The target was an ATP-binding protein from Streptosporangiales.

Target sequence: MSRSESLAAFLRVQAWRRLDRVESNDDGRNARSALALLDTAAYAACLPDDDPLILMLDEAGCYGPLGCEEFDPGEAATRLIRRWEGGEPHELLLAIPSVIAASG

Starting minibinder sequence: SADKAFVERAIRLLFADPMITKEKRKKVILAQFAFLIKETGDAEATYEIYKEVLLEISPEEAEEILDALEEYIKENQ

Folding the sequences together gives this model.
């Protein structure tokens, strides 16, 4: 699994978690979040592994100390992702290394 | 329109993911529909957007989903 595919898979899992919470009377918040994460996953799946965004995520430690692990951005960035409600896909990806840096 | 493009993108994402069940697609579409009615102030125009998009993307599931949207409109008049 490539780094881009691993990132996309992580984002889809987070989207599925929000989908499980969708209610017709929940102001659309869970649906908007889930769809934003699915959109970001689709965007990420198209990125080459040498894309500046993938390289930044690797430098932030999202692929383990040797860059060989499946995508895992840690607790703080996972909370960012789980709270994401909209915006451009690249904006979420750029925010991940910033959150990691701020938490360290 | 911007609303149609938004609806079309959302529905395509829902139907592209094989892990998303038929029931979850219906729930998400209904939740978005309710939200978009609130934003547009026009349930009938919003419904027509969903009808057009659903018939294009998944005619076989469209009837069941549209029935749920129609029921939502009736219950929230």

Every structure and binding outcome here was predicted by computation, and none was measured.

## Variant 1: A10L, K27G, L30F

Following A10L, K27G and L30F, the target was predicted to be bound worse than by the starting design, which remained the template (the best design so far). In the binder's first helix, leucine 10 met target L35 just as alanine had. In the second, glycine 27 gave up a faint contact with target V22, and phenylalanine 30 lost target S24. Binder F6 gained contacts while L13, L14 and F35 lost some, so no single swap could be blamed.

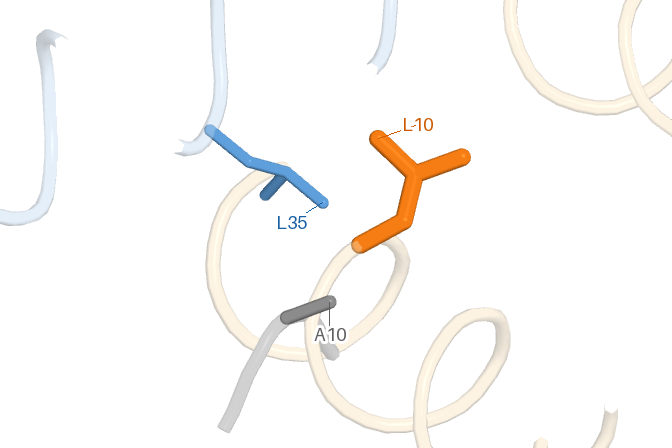
A10L beside target L35, with the old side chain in gray, the new one in orange and the target in blue. Throughout, dashed lines are the polar contacts of just the one model drawn; the text follows the consensus of the predictions, so the two can differ.

## Variant 2: M19E

M19E came out as a neutral swap for predicted binding and was not kept. Glutamate rested against target W16 from this loop position, as methionine had, suggesting that its short hydrocarbon stretch was enough to cover the ring.

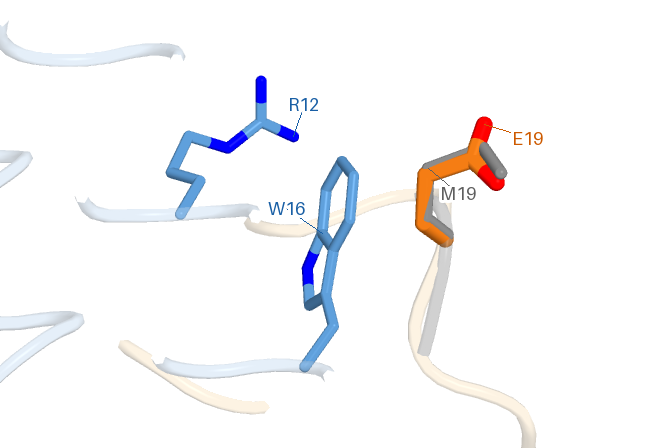
M19E with target R12 and W16.

## Variant 3: R9G

Introduced into the binder, R9G lowered the predicted affinity. Arginine had reached from the first helix to form a salt bridge with target D39, whereas glycine held no lasting contact. The missing charge pair probably explained the loss, though glycine also tends to loosen helices.

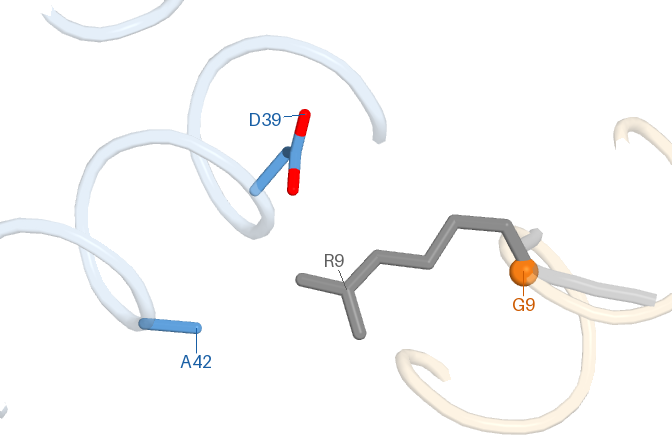
R9G with target D39 and A42.

## Variant 4: L13F, K27R, L30N

With L13F, K27R and L30N, modelled binding got far worse. Binder L13, in the first helix, had lain against target L38 and D39, and binder L30 against target S24, while binder K27 only grazed target V22. The variant could not be placed reliably on the target, leaving no new contacts to interpret.

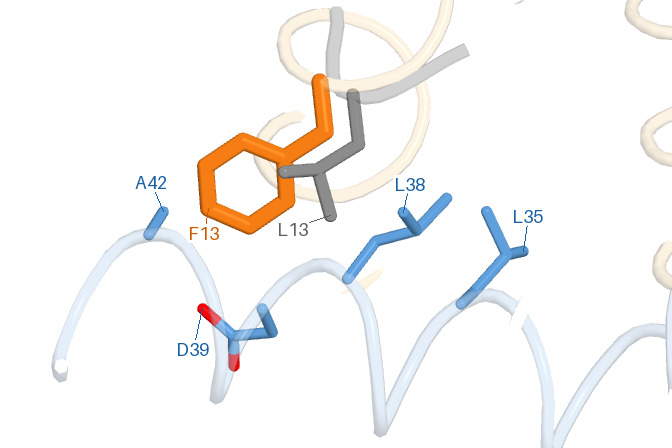
L13F with target L35, L38, D39 and A42.

## Variant 5: A10I, L13F, I20R

When A10I, L13F and I20R were applied, the predicted hold on the target weakened. The binder shifted: phenylalanine 13 left target D39 and reached A15, W16 and L19, isoleucine 10 added target A31, and loop residue 20 traded target L19 for W16. Meanwhile, binder D17 lost its salt bridge to target R12 and its hydrogen bond to W16. The added nonpolar contact apparently did not repay those polar losses.

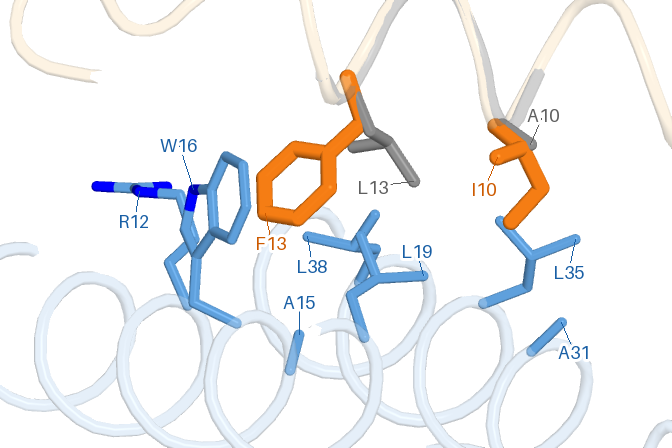
L13F and A10I with target R12, W16, L19, A31, L35 and L38, the old binder laid onto the new pose.

## Variant 6: R9L, L13M, Q32F

After R9L, L13M and Q32F, the target was expected to be bound far worse than by the template. No trustworthy arrangement of the complex emerged. Leucine 9 could not supply the salt bridge to target D39, a likely cost given R9G. The other swaps may have added to it, since binder L13 had touched target L38 and D39, and binder Q32 had met target L35 from the second helix.

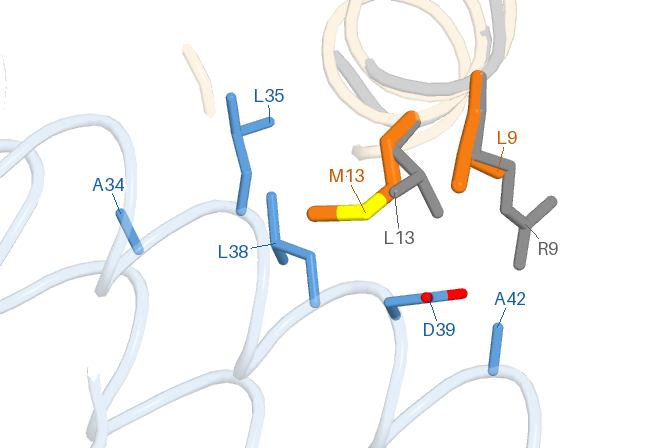
L13M and R9L with target L35, L38 and D39, the variant laid onto the template's pose.

## Variant 7: D17M

D17M amounted to a large downgrade in predicted binding. This loop aspartate had formed a salt bridge with target R12, and had both leaned on and hydrogen-bonded to target W16. With methionine, the binder's position became uncertain. Because the swap came alone, it offered good evidence that this site favored a short, charged side chain over a longer, greasy one.

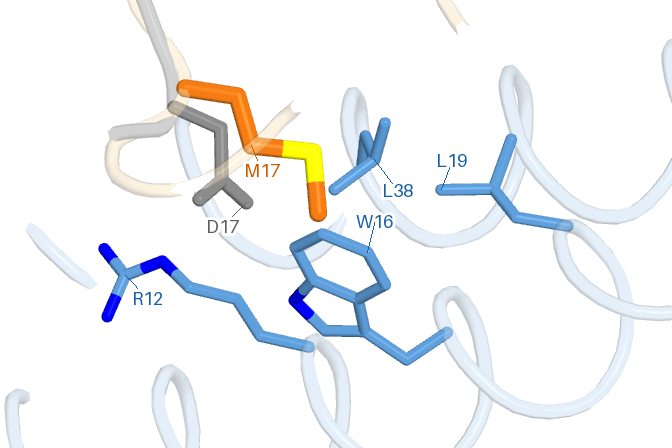
D17M with target R12, W16, L19 and L38.

## Variant 8: A31S

Placed in the binder, A31S improved the computed affinity, and this variant became the template. The second-helix alanine had only brushed target V22, E23, D26, G28 and A31. Serine made a hydrogen bond to D26 in that target loop, while binder V28 lost contact with target L19. A hydroxyl adds little bulk, so it plausibly gained a polar partner without crowding the loop.

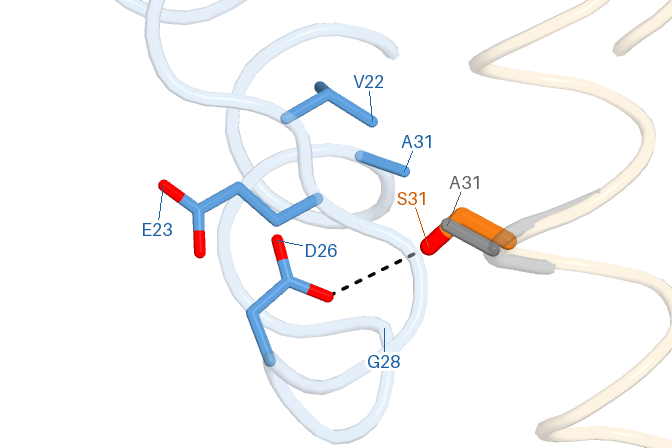
Binder swap A31S with target V22, E23, D26, G28 and A31.

## Variant 9: L13V, M19I, F35E

As for L13V, M19I and F35E, predicted binding got much worse. Valine 13 and isoleucine 19 kept their predecessors' partners. Glutamate 35, in the second helix, left target R32 for D27 and G28, and binder K38 lost its salt bridge to target D27. Replacing a ring with an acid beside another acid may have been the trouble, although that swap was not isolated. A new salt bridge from binder R9 to target E88 did not compensate.

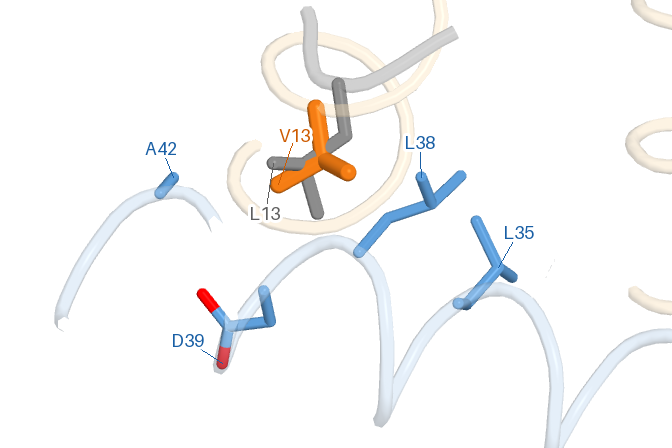
L13V with target L35, L38, D39 and A42.

## Variant 10: D17I, P18Q, F35Y

Once D17I, P18Q and F35Y were applied, the modelled interaction weakened sharply, and the binder found no dependable placement. Binder P18 had only skimmed target R12, and binder F35 had rested on target R32. The leading suspect was the loss of aspartate 17's polar bonds to target R12 and W16, since D17M alone had done similar harm.

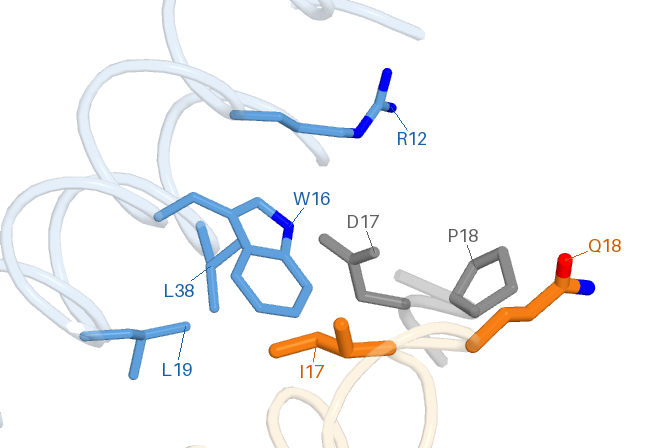
D17I and P18Q with target R12, W16, L19 and L38.

## Variant 11: L13R, D17S, V28Y

Following L13R, D17S and V28Y, the target was predicted to be bound far more weakly, and the complex was too uncertain to read. Serine, though polar, lacked the charge that had paired binder D17 with target R12. The variant also put a charge where leucine had met target L38, and a large ring where valine had met target V22 and L35. Any of these could have contributed.

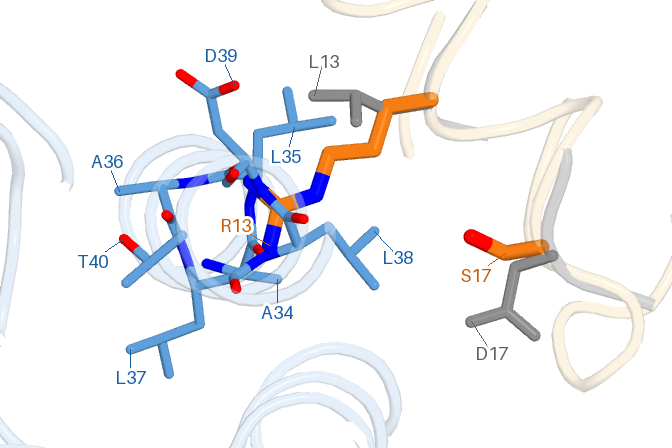
L13R and D17S with target residues A34 through T40, the variant laid onto the template's pose.

## Variant 12: F6L, F35Y, E70K

Together, F6L, F35Y and E70K were an upgrade to predicted binding, and all entered the template. Tyrosine 35 lay against target R32 as phenylalanine had, preserving the common pairing of an aromatic ring with arginine. Binder positions 6 and 70, in the first and fourth helices, had no stable target contact before or after. The contacts did not explain the gain.

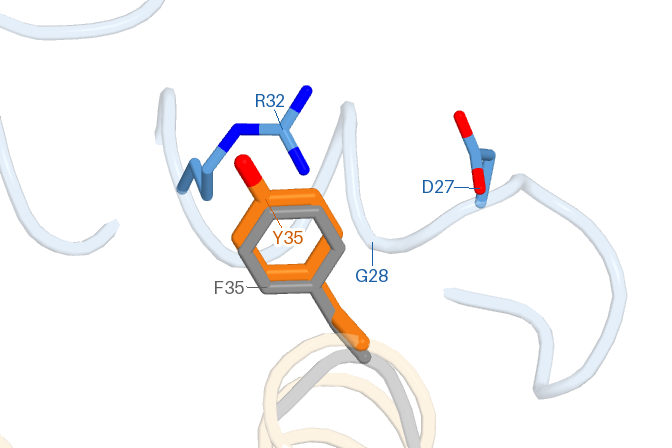
F35Y with target D27, G28 and R32.

## Variant 13: I20V

Introduced alone, I20V compromised the predicted affinity. Isoleucine had nestled against target L19 from the binder's loop, but valine scarcely reached target W16 and L19. Valine is just one carbon smaller, which suggested that this hydrophobic patch needed reach as well as a nonpolar surface.

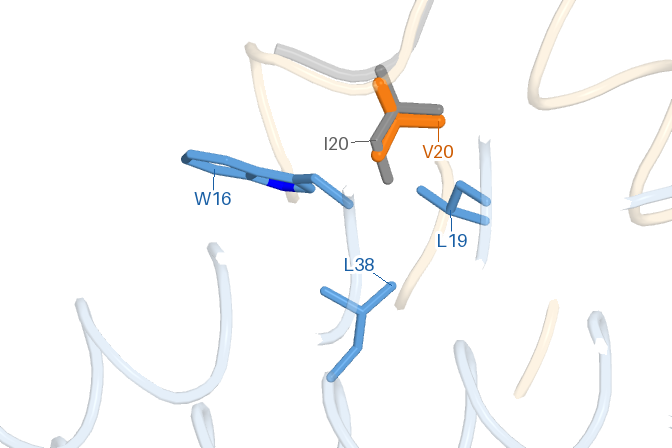
I20V with target W16, L19 and L38.

## Variant 14: D3Y, A16G, M19E

With D3Y, A16G and M19E, computed binding got better, and all three were carried forward. Positions 3 and 16, in the binder's first helix, made no persistent target contact before or after. Glutamate 19 stayed against target W16 and added a salt bridge to R12. Binder R9, I20 and K24 gained contacts with target E88, W16 and L19, respectively, while binder D17 let go of target W16 and binder K38 of target D27.

M19E had been neutral in the starting design, where it formed no such bridge. Perhaps glycine 16 let the neighboring loop settle differently, but no variant tested that separately.

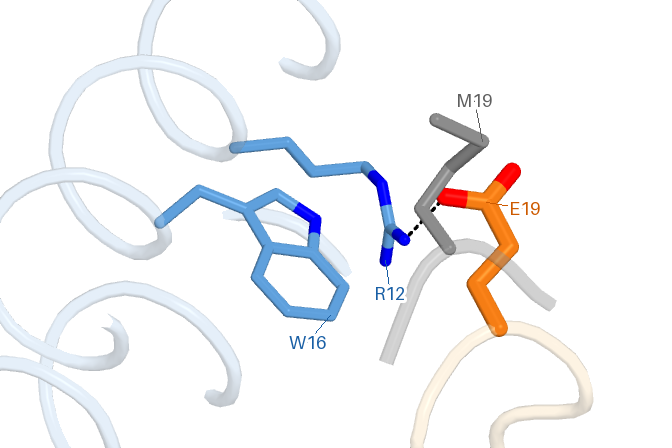
M19E beside target R12 and W16.

## Variant 15: R9I, I20L, S31D

When R9I, I20L and S31D were applied, the predicted grip weakened greatly, and no convincing bound structure remained. Isoleucine 9 could not form arginine's salt bridges to target D39 and E88, and leucine 20 reshaped a side chain that had touched target W16. Aspartate 31 replaced the hydrogen-bond partner of target D26 with a like charge. Lost attraction and new repulsion may both have counted.

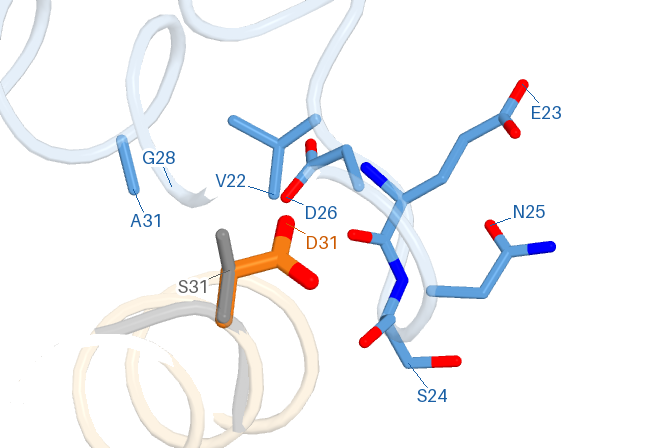
S31D with target V22 through D26, G28 and A31, the variant laid onto the template's pose.

## Variant 16: L13Y, V28F, L30Q

After L13Y, V28F and L30Q, the target was expected to be bound worse than by the template. Tyrosine 13 added contacts with target L35 and L38 and a hydrogen bond to D39. Phenylalanine 28 exchanged target L35 for L19 and A31, and glutamine 30 stayed on target S24. However, binder R9 and E19 lost their salt bridges to target E88 and R12, and binder L14 left target L35. The larger rings may have won local contacts at the expense of the wider fit.

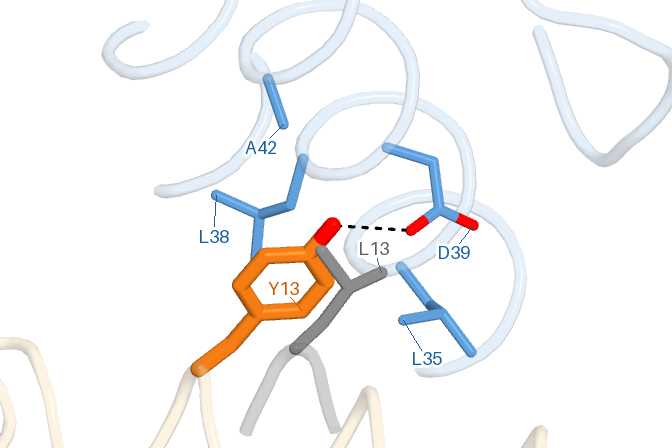
L13Y with target L35, L38, D39 and A42.

## The final design and what the target favored

The best design was variant 14, carrying D3Y, F6L, A16G, M19E, A31S, F35Y and E70K. It was predicted to bind far better than the starting design, with a confidently modelled interface.

Final sequence: SAYKALVERAIRLLFGDPEITKEKRKKVILSQFAYLIKETGDAEATYEIYKEVLLEISPEEAEEILDALKEYIKENQ

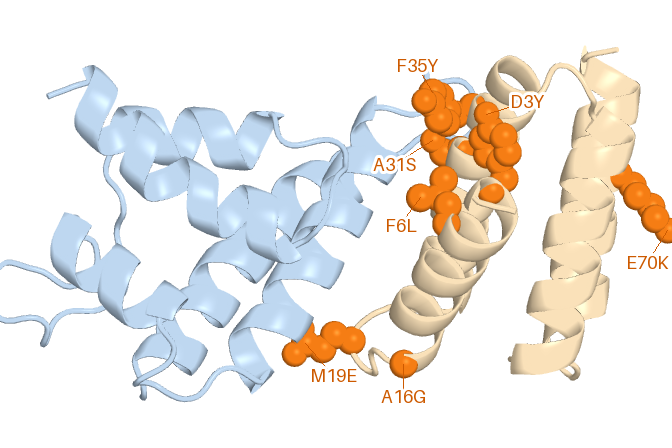
The whole final complex, with the target in pale blue, the binder in pale orange and side chains that differ from the start as orange spheres.

The predictions favored a binder that matched the target's charges. Single swaps supported arginine 9, facing target D39 and eventually E88, and aspartate 17, facing target R12. They also supported serine 31 as a small hydrogen-bond donor to target D26, and isoleucine 20 for its reach toward target W16 and L19. Binder E19 and K24 paired with target R12 and D20, though their individual worth was less certain.

Between these polar anchors, the favored side chains were modest and nonpolar: binder A10, L14 and V28 around target L35, binder L13 beside target D39, and binder L30 beside target S24. An aromatic ring at binder position 35 covered target R32.

The predictions argued against removing the charge at binder position 9 or 17, or shortening residue 20. Acids at 31 or 35 near the target's acidic loop, bulkier residues at 10 or 28, and every replacement tried at 13 or 30 also fared poorly, but always alongside other swaps, so those warnings were more tentative.